# Reshaping a minibinder against a short-chain alcohol dehydrogenase

The target was a short-chain alcohol dehydrogenase: MTSNSPKSLAGRLALVTGATRGIGWAVAKGLAEAGAHVIAVGRTQGALEALDDEIVAATGEHATLVPMDLREADGLDHLGAAIHERWGKLDIVIGAAGLLGPLTPVSHLEPKGWDMILSTNLTANWRLIRAMDPLLRASDAGRAVFFSSSVAKSRPAFWGAYAATKAALEALVDVYADETENTPIRALCVDPGAMRTRMRAGAFPGEAPETVPAPETIVPFIVDLVRPDRQPPKGVARFKDRGQESPSIDA

The starting design was a 64-residue minibinder with three helices: SFEEFILELLEKFSEEEVVEIMKKFRLEDLEDAGIILDTEEKKQAFKEQVGKNMRYYIAYIKSK

Structure prediction before any mutation:
């Protein structure tokens, strides 16, 4: 890419949930750098403002910042209405909010922990689809990407609620992809693989960066999946398989 | 995988140290997600639950 080339997402409007940390932060910033206008959704105003500072430093343009608890039943519907009023469409949805929750045997998980994980990892993403579908339909190339995990399939002991929510999310997004196949909308999940989290960076401060990739390394992969001139696969796209023409995309 | 990460921590740190690492980062993760624990008692109770869960998890992965 050269500085004289049109940015690949110029003119696109992108909404990113979970934008205040980790992969969501990196993707929000990267989409903005690729030319999209970013609507960044997260719970913490200060973190959203810090993200915006970085976007302004990189692009000269502000993001739209939406402090919101995604667990609130009507919040995404209200946001959808506001997006419709202001822009009339939405080109890219990134569902990157997620919570690990308690690691405990399934039989020991307390109801509040169960409800918290479900509402954050599954229900919020369903609400996102429901609220934004009309706006994505108004786009000439709507793209909906939701972050999953290999845990959806490996299902290790102690990870019961997290695994269940990610497996359910993959099923939900597959159904949505089939329902929208004859529209310009394309929807899929992404398995980002292991990333250098804040926890890992704190525990292993001298670790070489190439040992576990930083969240920003996924950005070119995500930008490519959401391009209006590309038809992404459905199912689960795995970051570890990037660059393979017949990837191990889960069917 | 998370199991591999915990095993890496256990190669470098004692079990007690790993538990304290997890208490710290789980509390930070909750706070970064905007979930407010508004008393020190609630924060301590959350950390103790994290510790209990992590000790049980470590016992499990060691027994495999």
């Amino acid at each position: 890419m050269t500085s004289n080339s049109p940015k690949s997402l110029a003119g696109r409007l992108a909404l990113v949930t979970g934008a205040t940390r980790g992969i969501g932060w990196a993707v929000a910033k990267g989409l903005a750098e690729a030319g999209a206008h970013v609507i960044a959704v997260g719970r913490t105003q200060g973190a959203l403002e810090a993200l915006d500072d970085e976007i302004v430093a990189a692009t000269g343009e502000h993001a739209t910042l939406v402090p919101m608890d995604l667990r609130e039943a009507d919040g995404l519907d209200h946001l959808g209405a506001a997006i419709h009023e202001r822009w009339g469409k939405l080109d890219i949805v990134i569902g990157a909010a997620g919570l690990l929750g308690p690691l405990t045997p399934v039989s020991h998980l307390e109801p509040k922990g169960w409800d918290m994980i479900l509402s954050t990892n599954l229900t919020a993403n369903w609400r996102l689809i429901r609220a934004m579908d009309p706006l994505l339909r108004a786009s000439d190339a709507g793209r909906a990407v939701f972050f999953s995990s290999s845990v959806a399939k490996s299902r290790p002991a102690f990870w019961g609620a997290y695994a269940a929510t990610k497996a359910a999310l993959e099923a939900l997004v597959d159904v949505y992809a089939d329902e929208t196949e004859n529209t310009p909308i394309r929807a899929l999940c992404v398995d980002p693989g292991a990333m250098r989290t804040r926890m890992r960076a704190g525990a292993f401060p001298g670790e070489a960066p190439e040992t576990v990739p930083a969240p920003e390394t996924i950005v070119p992969f995500i930008v490519d999946l959401v391009r209006p001139d590309r038809q992404p696969p459905k199912g689960v796209a795995r970051f570890k398989d990037r660059g393979q023409e017949s990837p191990s995309i889960d069917a | 995988s998370f199991e591999e990460f915990i095993l890496e921590l256990l190669e470098k740190f004692s079990e007690e140290e790993v538990v304290e690492i997890m208490k710290k980062f789980r509390l930070e993760d909750l706070e970064d997600a905007g979930i407010i624990l508004d008393t020190e008692e609630k924060k301590q109770a959350f950390k103790e639950q994290v510790g209990k869960n992590m000790r049980y998890y470590i016992a499990y992965i060691k027994s495999k």

The site combined hydrophobic patches, exposed loop backbone and several arginines. Binder helix 1 lay against the target's Met199, Arg200 and Phe204. Helix 2 and the following loop ran past target Leu100, Gly101 and Met116, presenting acidic side chains to target Arg21 and Arg198. Helix 3 covered the area around target Phe158.

All structures and outcomes described here were computed, and none was confirmed by experiment. Each variant carried replacements in the binder and was made from, and compared with, the best design so far.

## The aromatic contacts and the acidic stretch of helix 2

With Phe5Leu/Ala33Ser, predicted binding was essentially unchanged. Binder Phe5 had rested on target Met199, Arg200 and Phe204, whereas the smaller leucine reached only Met199. Binder Ser33 settled against target Leu99, which alanine had only grazed. Elsewhere the binder added some packing but lost the salt bridge from its Glu28 to target Arg198. Gains and losses may have cancelled, and the starting design was retained.

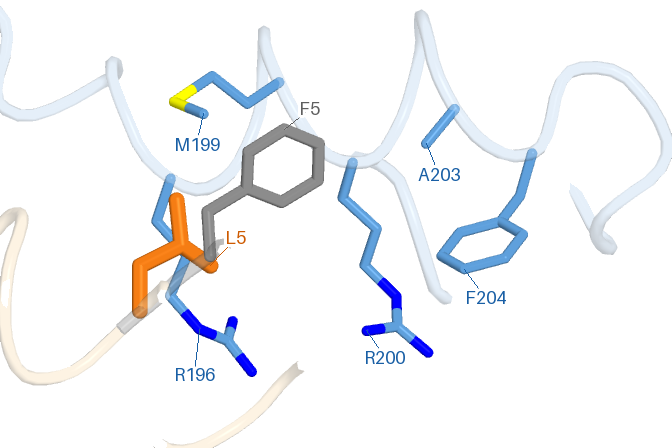
Phe5Leu, with the old side chain in gray, the new one in orange and target residues, including Met199, Arg200 and Phe204, in blue. Dashes in these pictures mark polar contacts in a single prediction; the discussion ignores those that don't recur across predictions.

Asp29Thr/Glu31Pro was predicted to bind worse and was dropped. Binder Asp29 had formed a salt bridge with target Arg21, while Glu31 had no consistent partner. The variant could not be placed reliably on the target, so its contacts were unknown. Removing the charge could have hurt, as could putting proline, which lacks a backbone amide hydrogen, into a helix.

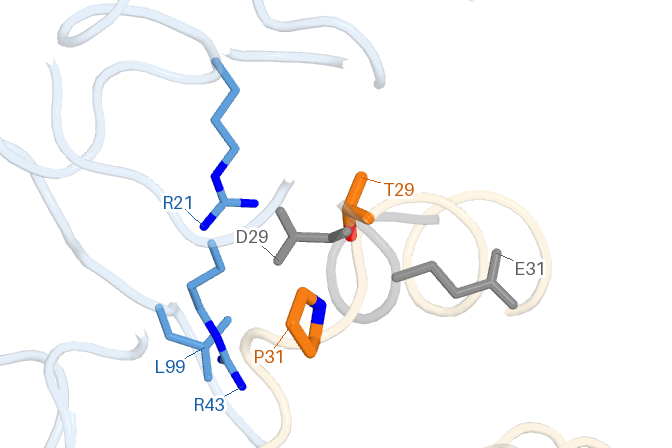
Asp29Thr/Glu31Pro overlaid on the earlier design's pose, near target Arg21, Arg43 and Leu99.

For Asp32Gln/Gly34Gln, predicted affinity was lower, and neither replacement was kept. Binder Asp32 had touched target Arg21 and paired with Arg198, and the backbone of binder Gly34 had hydrogen-bonded to target Arg43. No dependable binding arrangement emerged for the variant. Neutral glutamine cannot form a salt bridge, and it may also have restricted a loop shape that glycine allowed.

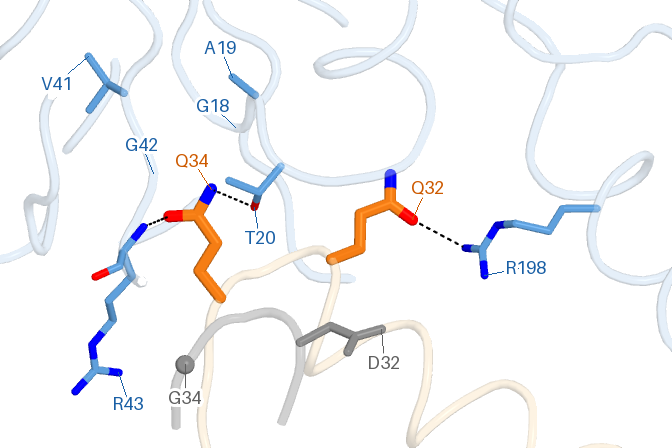
Asp32Gln/Gly34Gln with target residues including Thr20, Arg43 and Arg198.

The modelled interaction got weaker with Phe2Trp/Tyr60Ile, which was set aside. Binder Phe2 had nestled against target Leu103 and Trp159, and binder Tyr60 against target Ala157 and Phe158. The variant's placement was uncertain. Tryptophan might have been too bulky for the first patch, or isoleucine too short to cover the second.

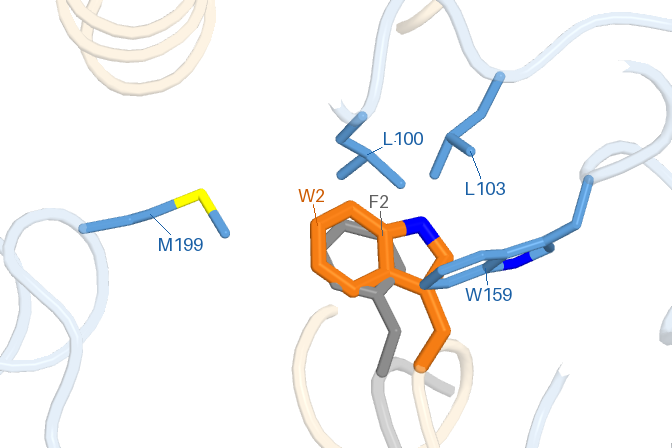
Phe2Trp among target Leu100, Leu103, Trp159 and Met199.

Phe5Tyr/Glu28Trp/Tyr56Arg was predicted to impair binding, so the starting design remained the best design so far. The replacements added a hydroxyl at the target's Met199 and Phe204 patch, removed the acid paired with target Arg198, and put a positive charge where a ring had covered target Pro105, His108 and Phe158. Any of these could have mattered, and the modelled complex was too uncertain to show how.

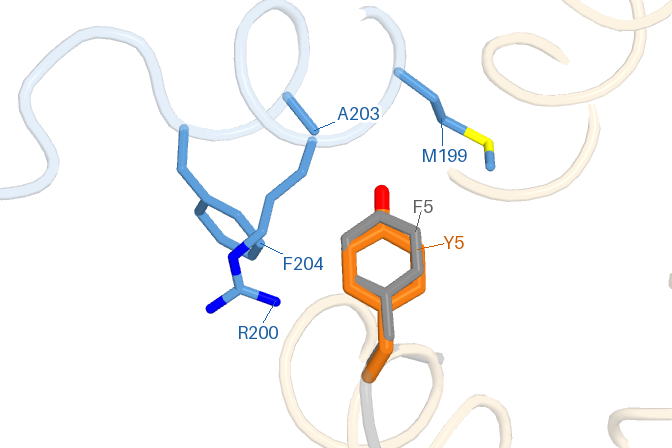
Phe5Tyr superimposed on the earlier design's pose, beside target Met199, Arg200 and Phe204.

## Around the target's Pro102 loop

Arg26Tyr/Ile36Lys was predicted to bind better and became the best design so far. Binder Arg26 had touched target Leu100 and hydrogen-bonded to the Gly101 backbone. Tyrosine instead lay along target Leu100, Gly101 and Pro102, plausibly because glycine and proline offer a ring a close-fitting surface. Binder Lys12 gained a hydrogen bond to the target's Ala203 backbone, although binder Asp29 and Asp32 lost their salt bridges. Position 36 made no lasting contact before or after, but its contribution could not be separated.

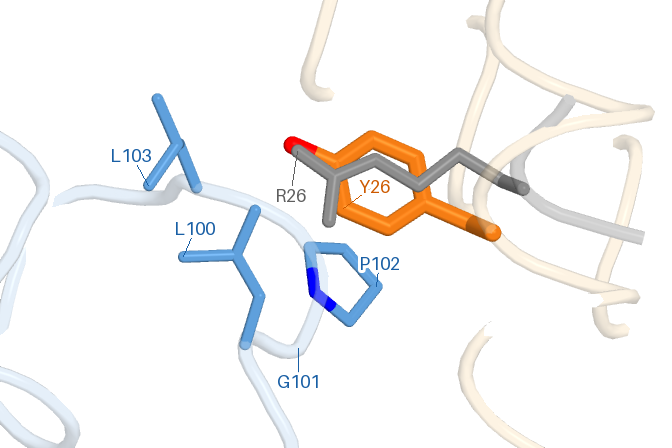
Arg26Tyr alongside target Leu100, Gly101, Pro102 and Leu103.

Val50Ala/Asn53Ser improved predicted binding, and both replacements were carried forward. Their own contacts explained little: position 50 still touched target Pro102, and position 53 still only brushed that loop. However, binder Tyr26 gained a hydrogen bond to the backbone of target Leu103, and binder Asp29 recovered its salt bridge with target Arg21. Smaller side chains on helix 3 may have let helix 2 seat itself better.

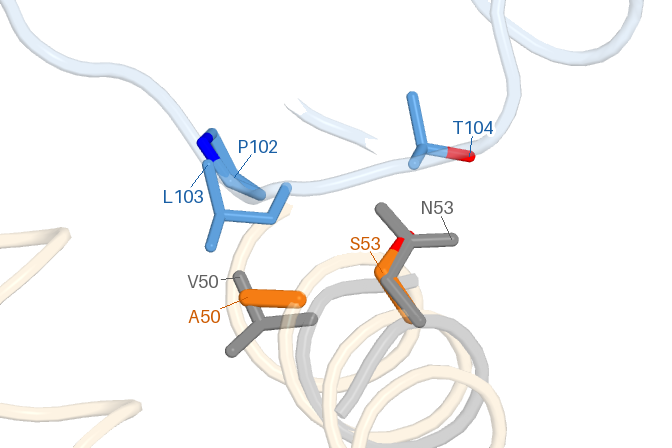
Val50Ala/Asn53Ser facing target Pro102, Leu103 and Thr104.

## The target's Phe158 and Phe204 patches

With Glu8Ser/Tyr57Ile, predicted affinity was lower, and the pair was discarded. Binder Glu8 had formed a salt bridge with target Arg200 and leaned on Phe204, while serine did neither. Ile57 preserved the tyrosine's contacts with target Leu103 and Phe158. The binder also shifted, making some new contacts but separating its Phe2 from target Trp159 and its Leu9 from target Phe204. A less secure helix 1 was one possible explanation.

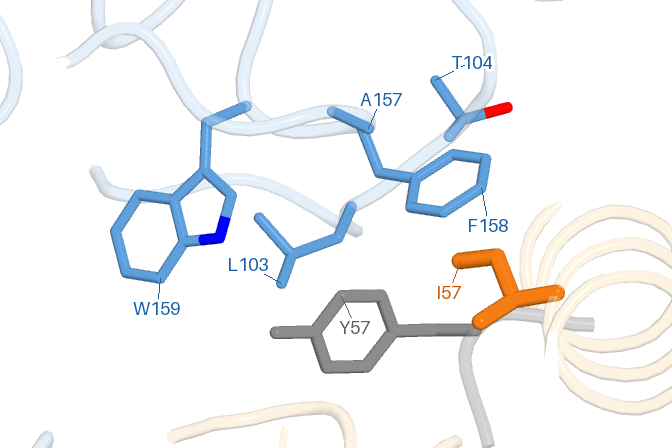
Tyr57Ile near target Leu103, Phe158 and Trp159.

The modelled interaction got stronger with Phe46Tyr/Tyr56Leu, which was adopted. Position 46 rested on target Pro102 with either ring. Binder Leu56 stayed against target Phe158 but, in this model, gave up the tyrosine's contacts with Pro105 and His108. The contacts did not explain the gain, a reminder that touching more residues need not mean a better fit.

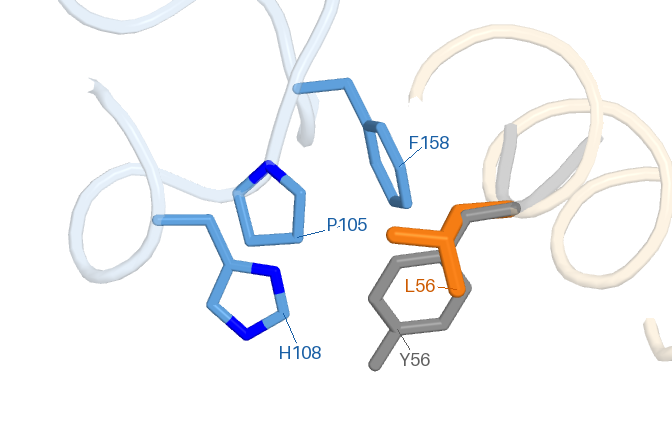
Tyr56Leu beside target Pro105, His108 and Phe158.

Phe5Leu/Leu7Tyr/Met54Ser was predicted to improve binding, and all three replacements were kept. This time binder Leu5 reached target Met199, Arg200 and Phe204, as phenylalanine had. Positions 7 and 54 never engaged the target steadily. Binder Asp32 regained its salt bridge with target Arg198, binder Glu28 packed against that arginine, and binder Ser53 met target Pro102, while Tyr26 lost touch with target Leu100. Phe5Leu had also appeared in a variant with unchanged predicted binding, so leucine seemed tolerated but could not be credited alone.

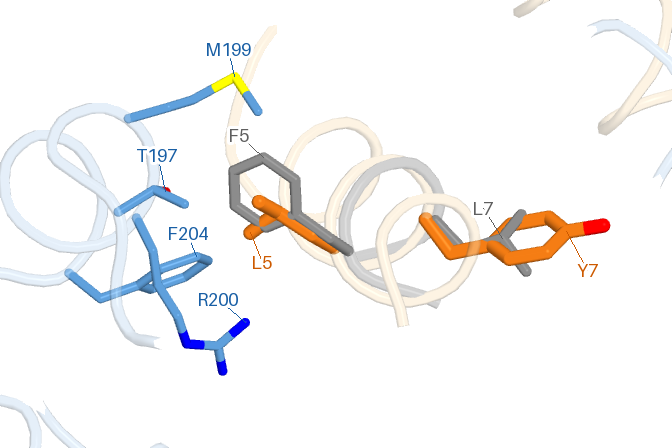
Phe5Leu and Leu7Tyr with target Thr197, Met199, Arg200 and Phe204.

## Helices 1 and 2, from target Leu100 to Met199

Ile21Val/Tyr26Ser/Asp29Ala was predicted to bind far worse and was rejected. Binder Val21 maintained the contact with target Met199, but Ser26 lost both the ring's packing and its hydrogen bond to target Leu103. By this stage binder Asp29 lay against target Leu99 and Leu100 and hydrogen-bonded to the backbone of Leu100 and Gly101, whereas alanine merely skimmed Leu99. Binder Tyr46 and Ser53 also came away from target Pro102. The large drop probably reflected losing several holds on one loop at once.

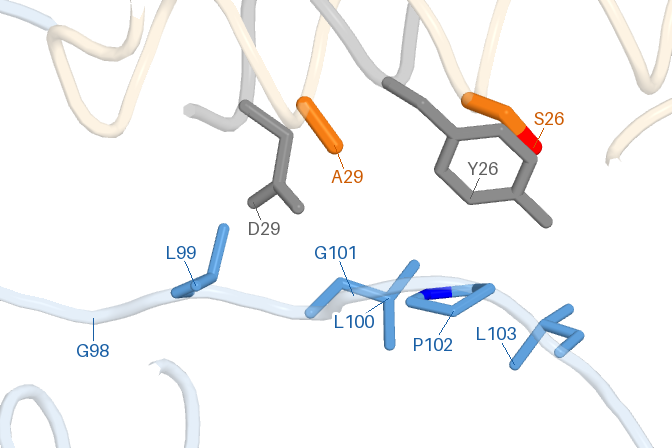
Tyr26Ser and Asp29Ala along the target loop from Gly98 to Leu103.

Leu5Pro/Tyr57Phe reduced predicted binding and went no further. Binder Phe57 touched target Leu103 and Phe158 just as tyrosine had. Pro5, however, lost the leucine's contacts with target Met199, Arg200 and Phe204. Further along the binder, Glu8 left target Phe204 and Lys12 lost its hydrogen bond to target Ala203, suggesting that proline disturbed helix 1 beyond its own position.

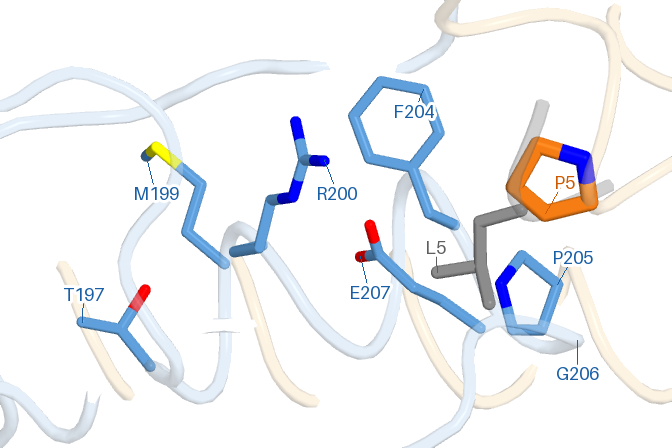
Leu5Pro opposite target residues including Met199, Arg200 and Phe204.

## The binder loop and the target's arginines

For Glu8Arg/Gly34Trp, predicted affinity was lower, leaving the best design so far in place. Binder Glu8 had paired with target Arg200 while sitting near the like-charged Glu207. Arginine reversed this, pairing with Glu207 but approaching Arg200. Binder Trp34 added packing against target Arg43 and Thr44, yet binder Glu28 and Ser53 lost packing against target Arg198 and Pro102, respectively. Either the charge reversal or the bulk in the loop could have been responsible.

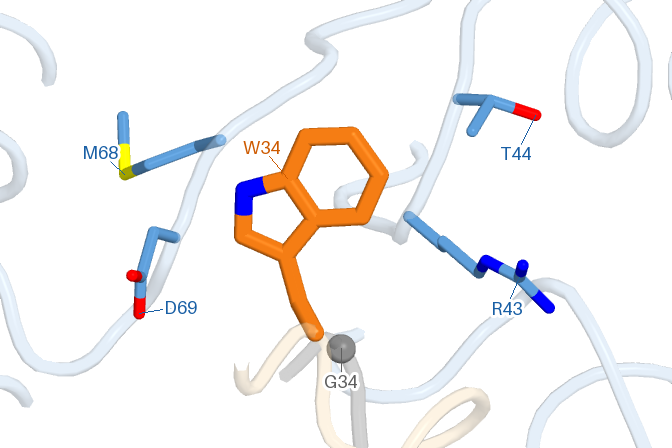
Gly34Trp near target Arg43, Thr44, Met68 and Asp69.

Ile35Val/Ser53Met weakened the modelled interaction and was not retained. Binder Val35 still touched target Arg71 and Met116, and Met53 reached target Thr104 as well as Pro102, so the contacts offered no clear cause. Valine may have filled its space less fully, or methionine may have crowded the target loop.

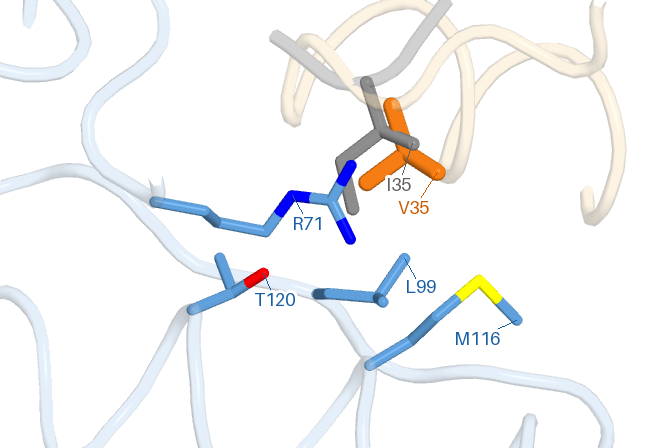
Ile35Val among target Arg71, Leu99, Met116 and Thr120.

With Glu8Gln/Asp29Ser/Ile35Asp, predicted binding was greatly reduced, and the variant was abandoned. Binder Gln8 stayed on target Phe204 but exchanged the Arg200 salt bridge for a hydrogen bond. Ser29 lost the hydrogen bonds to target Leu100 and Gly101, presumably because a short hydroxyl side chain could not replace a carboxylate. Asp35 formed a salt bridge with target Arg71 at the expense of packing against Met116. The new charge pair evidently did not offset the combined losses.

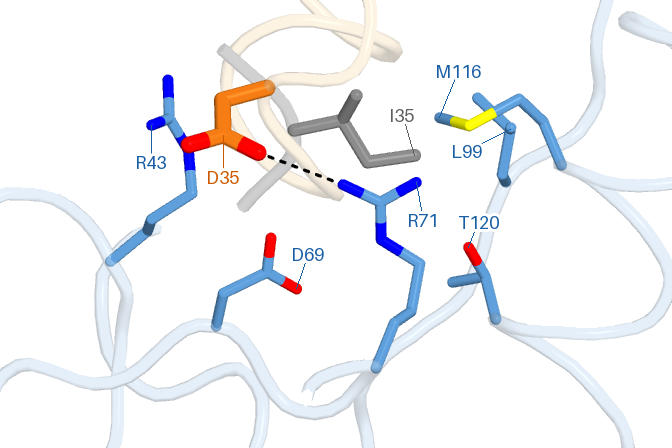
Ile35Asp with target residues including Asp69, Arg71 and Met116.

## The contacts at target Arg200 and Leu103

Leu5Asp/Tyr26Met was predicted to impair binding and was not adopted. Binder Asp5 paired with target Arg200 but no longer covered Met199 or Phe204. Met26 only grazed target Gly101, Pro102 and Leu103, and had no hydroxyl for the backbone hydrogen bond. Despite some new packing elsewhere, binder Tyr46 and Ser53 lost contact with target Pro102. Once more, an added salt bridge seemed insufficient to repay lost packing and hydrogen bonding.

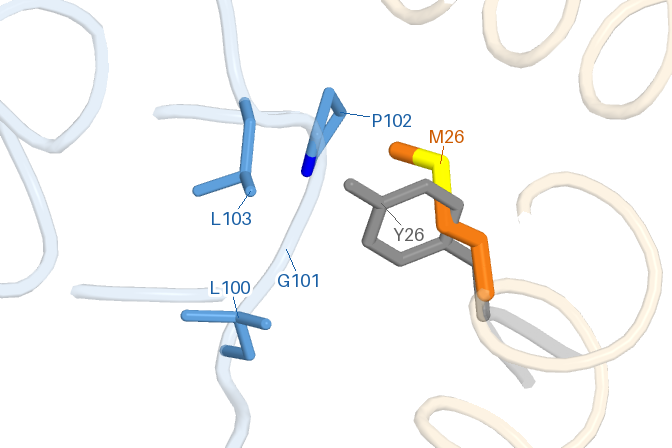
Tyr26Met beside target Leu100, Gly101, Pro102 and Leu103.

## The whole interface

The best design overall combined Phe5Leu/Leu7Tyr/Arg26Tyr/Ile36Lys/Phe46Tyr/Val50Ala/Asn53Ser/Met54Ser/Tyr56Leu. Its predicted affinity was far higher than that of the starting design, and its interface was modelled with confidence.

Its sequence was: SFEELIYELLEKFSEEEVVEIMKKFYLEDLEDAGIKLDTEEKKQAYKEQAGKSSRLYIAYIKSK

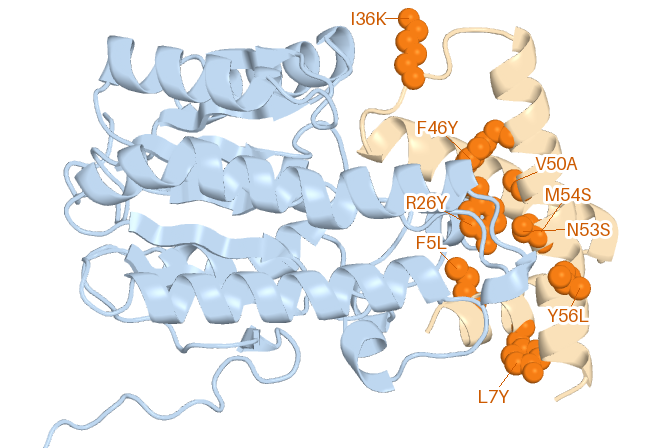
The final complex, with the target in pale blue, the binder in pale orange and side chains that differ from the start as orange spheres.

The predictions favored a binder that held the target's Leu99 to Leu103 loop through both packing and backbone hydrogen bonds. Tyrosine at binder position 26 and aspartate at 29 supplied these. Both of the largest setbacks included a replacement of Asp29, though always alongside other changes. Around target Pro102, the preferred combination was small side chains at binder positions 50 and 53 with an aromatic ring at 46.

On the neighboring patches, the predictions favored hydrophobic cover: binder Phe2 on target Leu103 and Trp159, leucine or phenylalanine at position 5 on target Met199 and Phe204, binder Ile35 on target Met116, and binder Leu56, Tyr57 and Tyr60 around target Phe158. Acids at binder positions 8, 28 and 32 complemented target Arg200, Arg198 and Arg21.

Because replacements were always combined, the warnings remained inferences. The predictions argued against proline within the interface helices, larger residues in place of binder Gly34, removing the interface acids, and trading hydrophobic packing at binder position 5 or 35 for an extra salt bridge.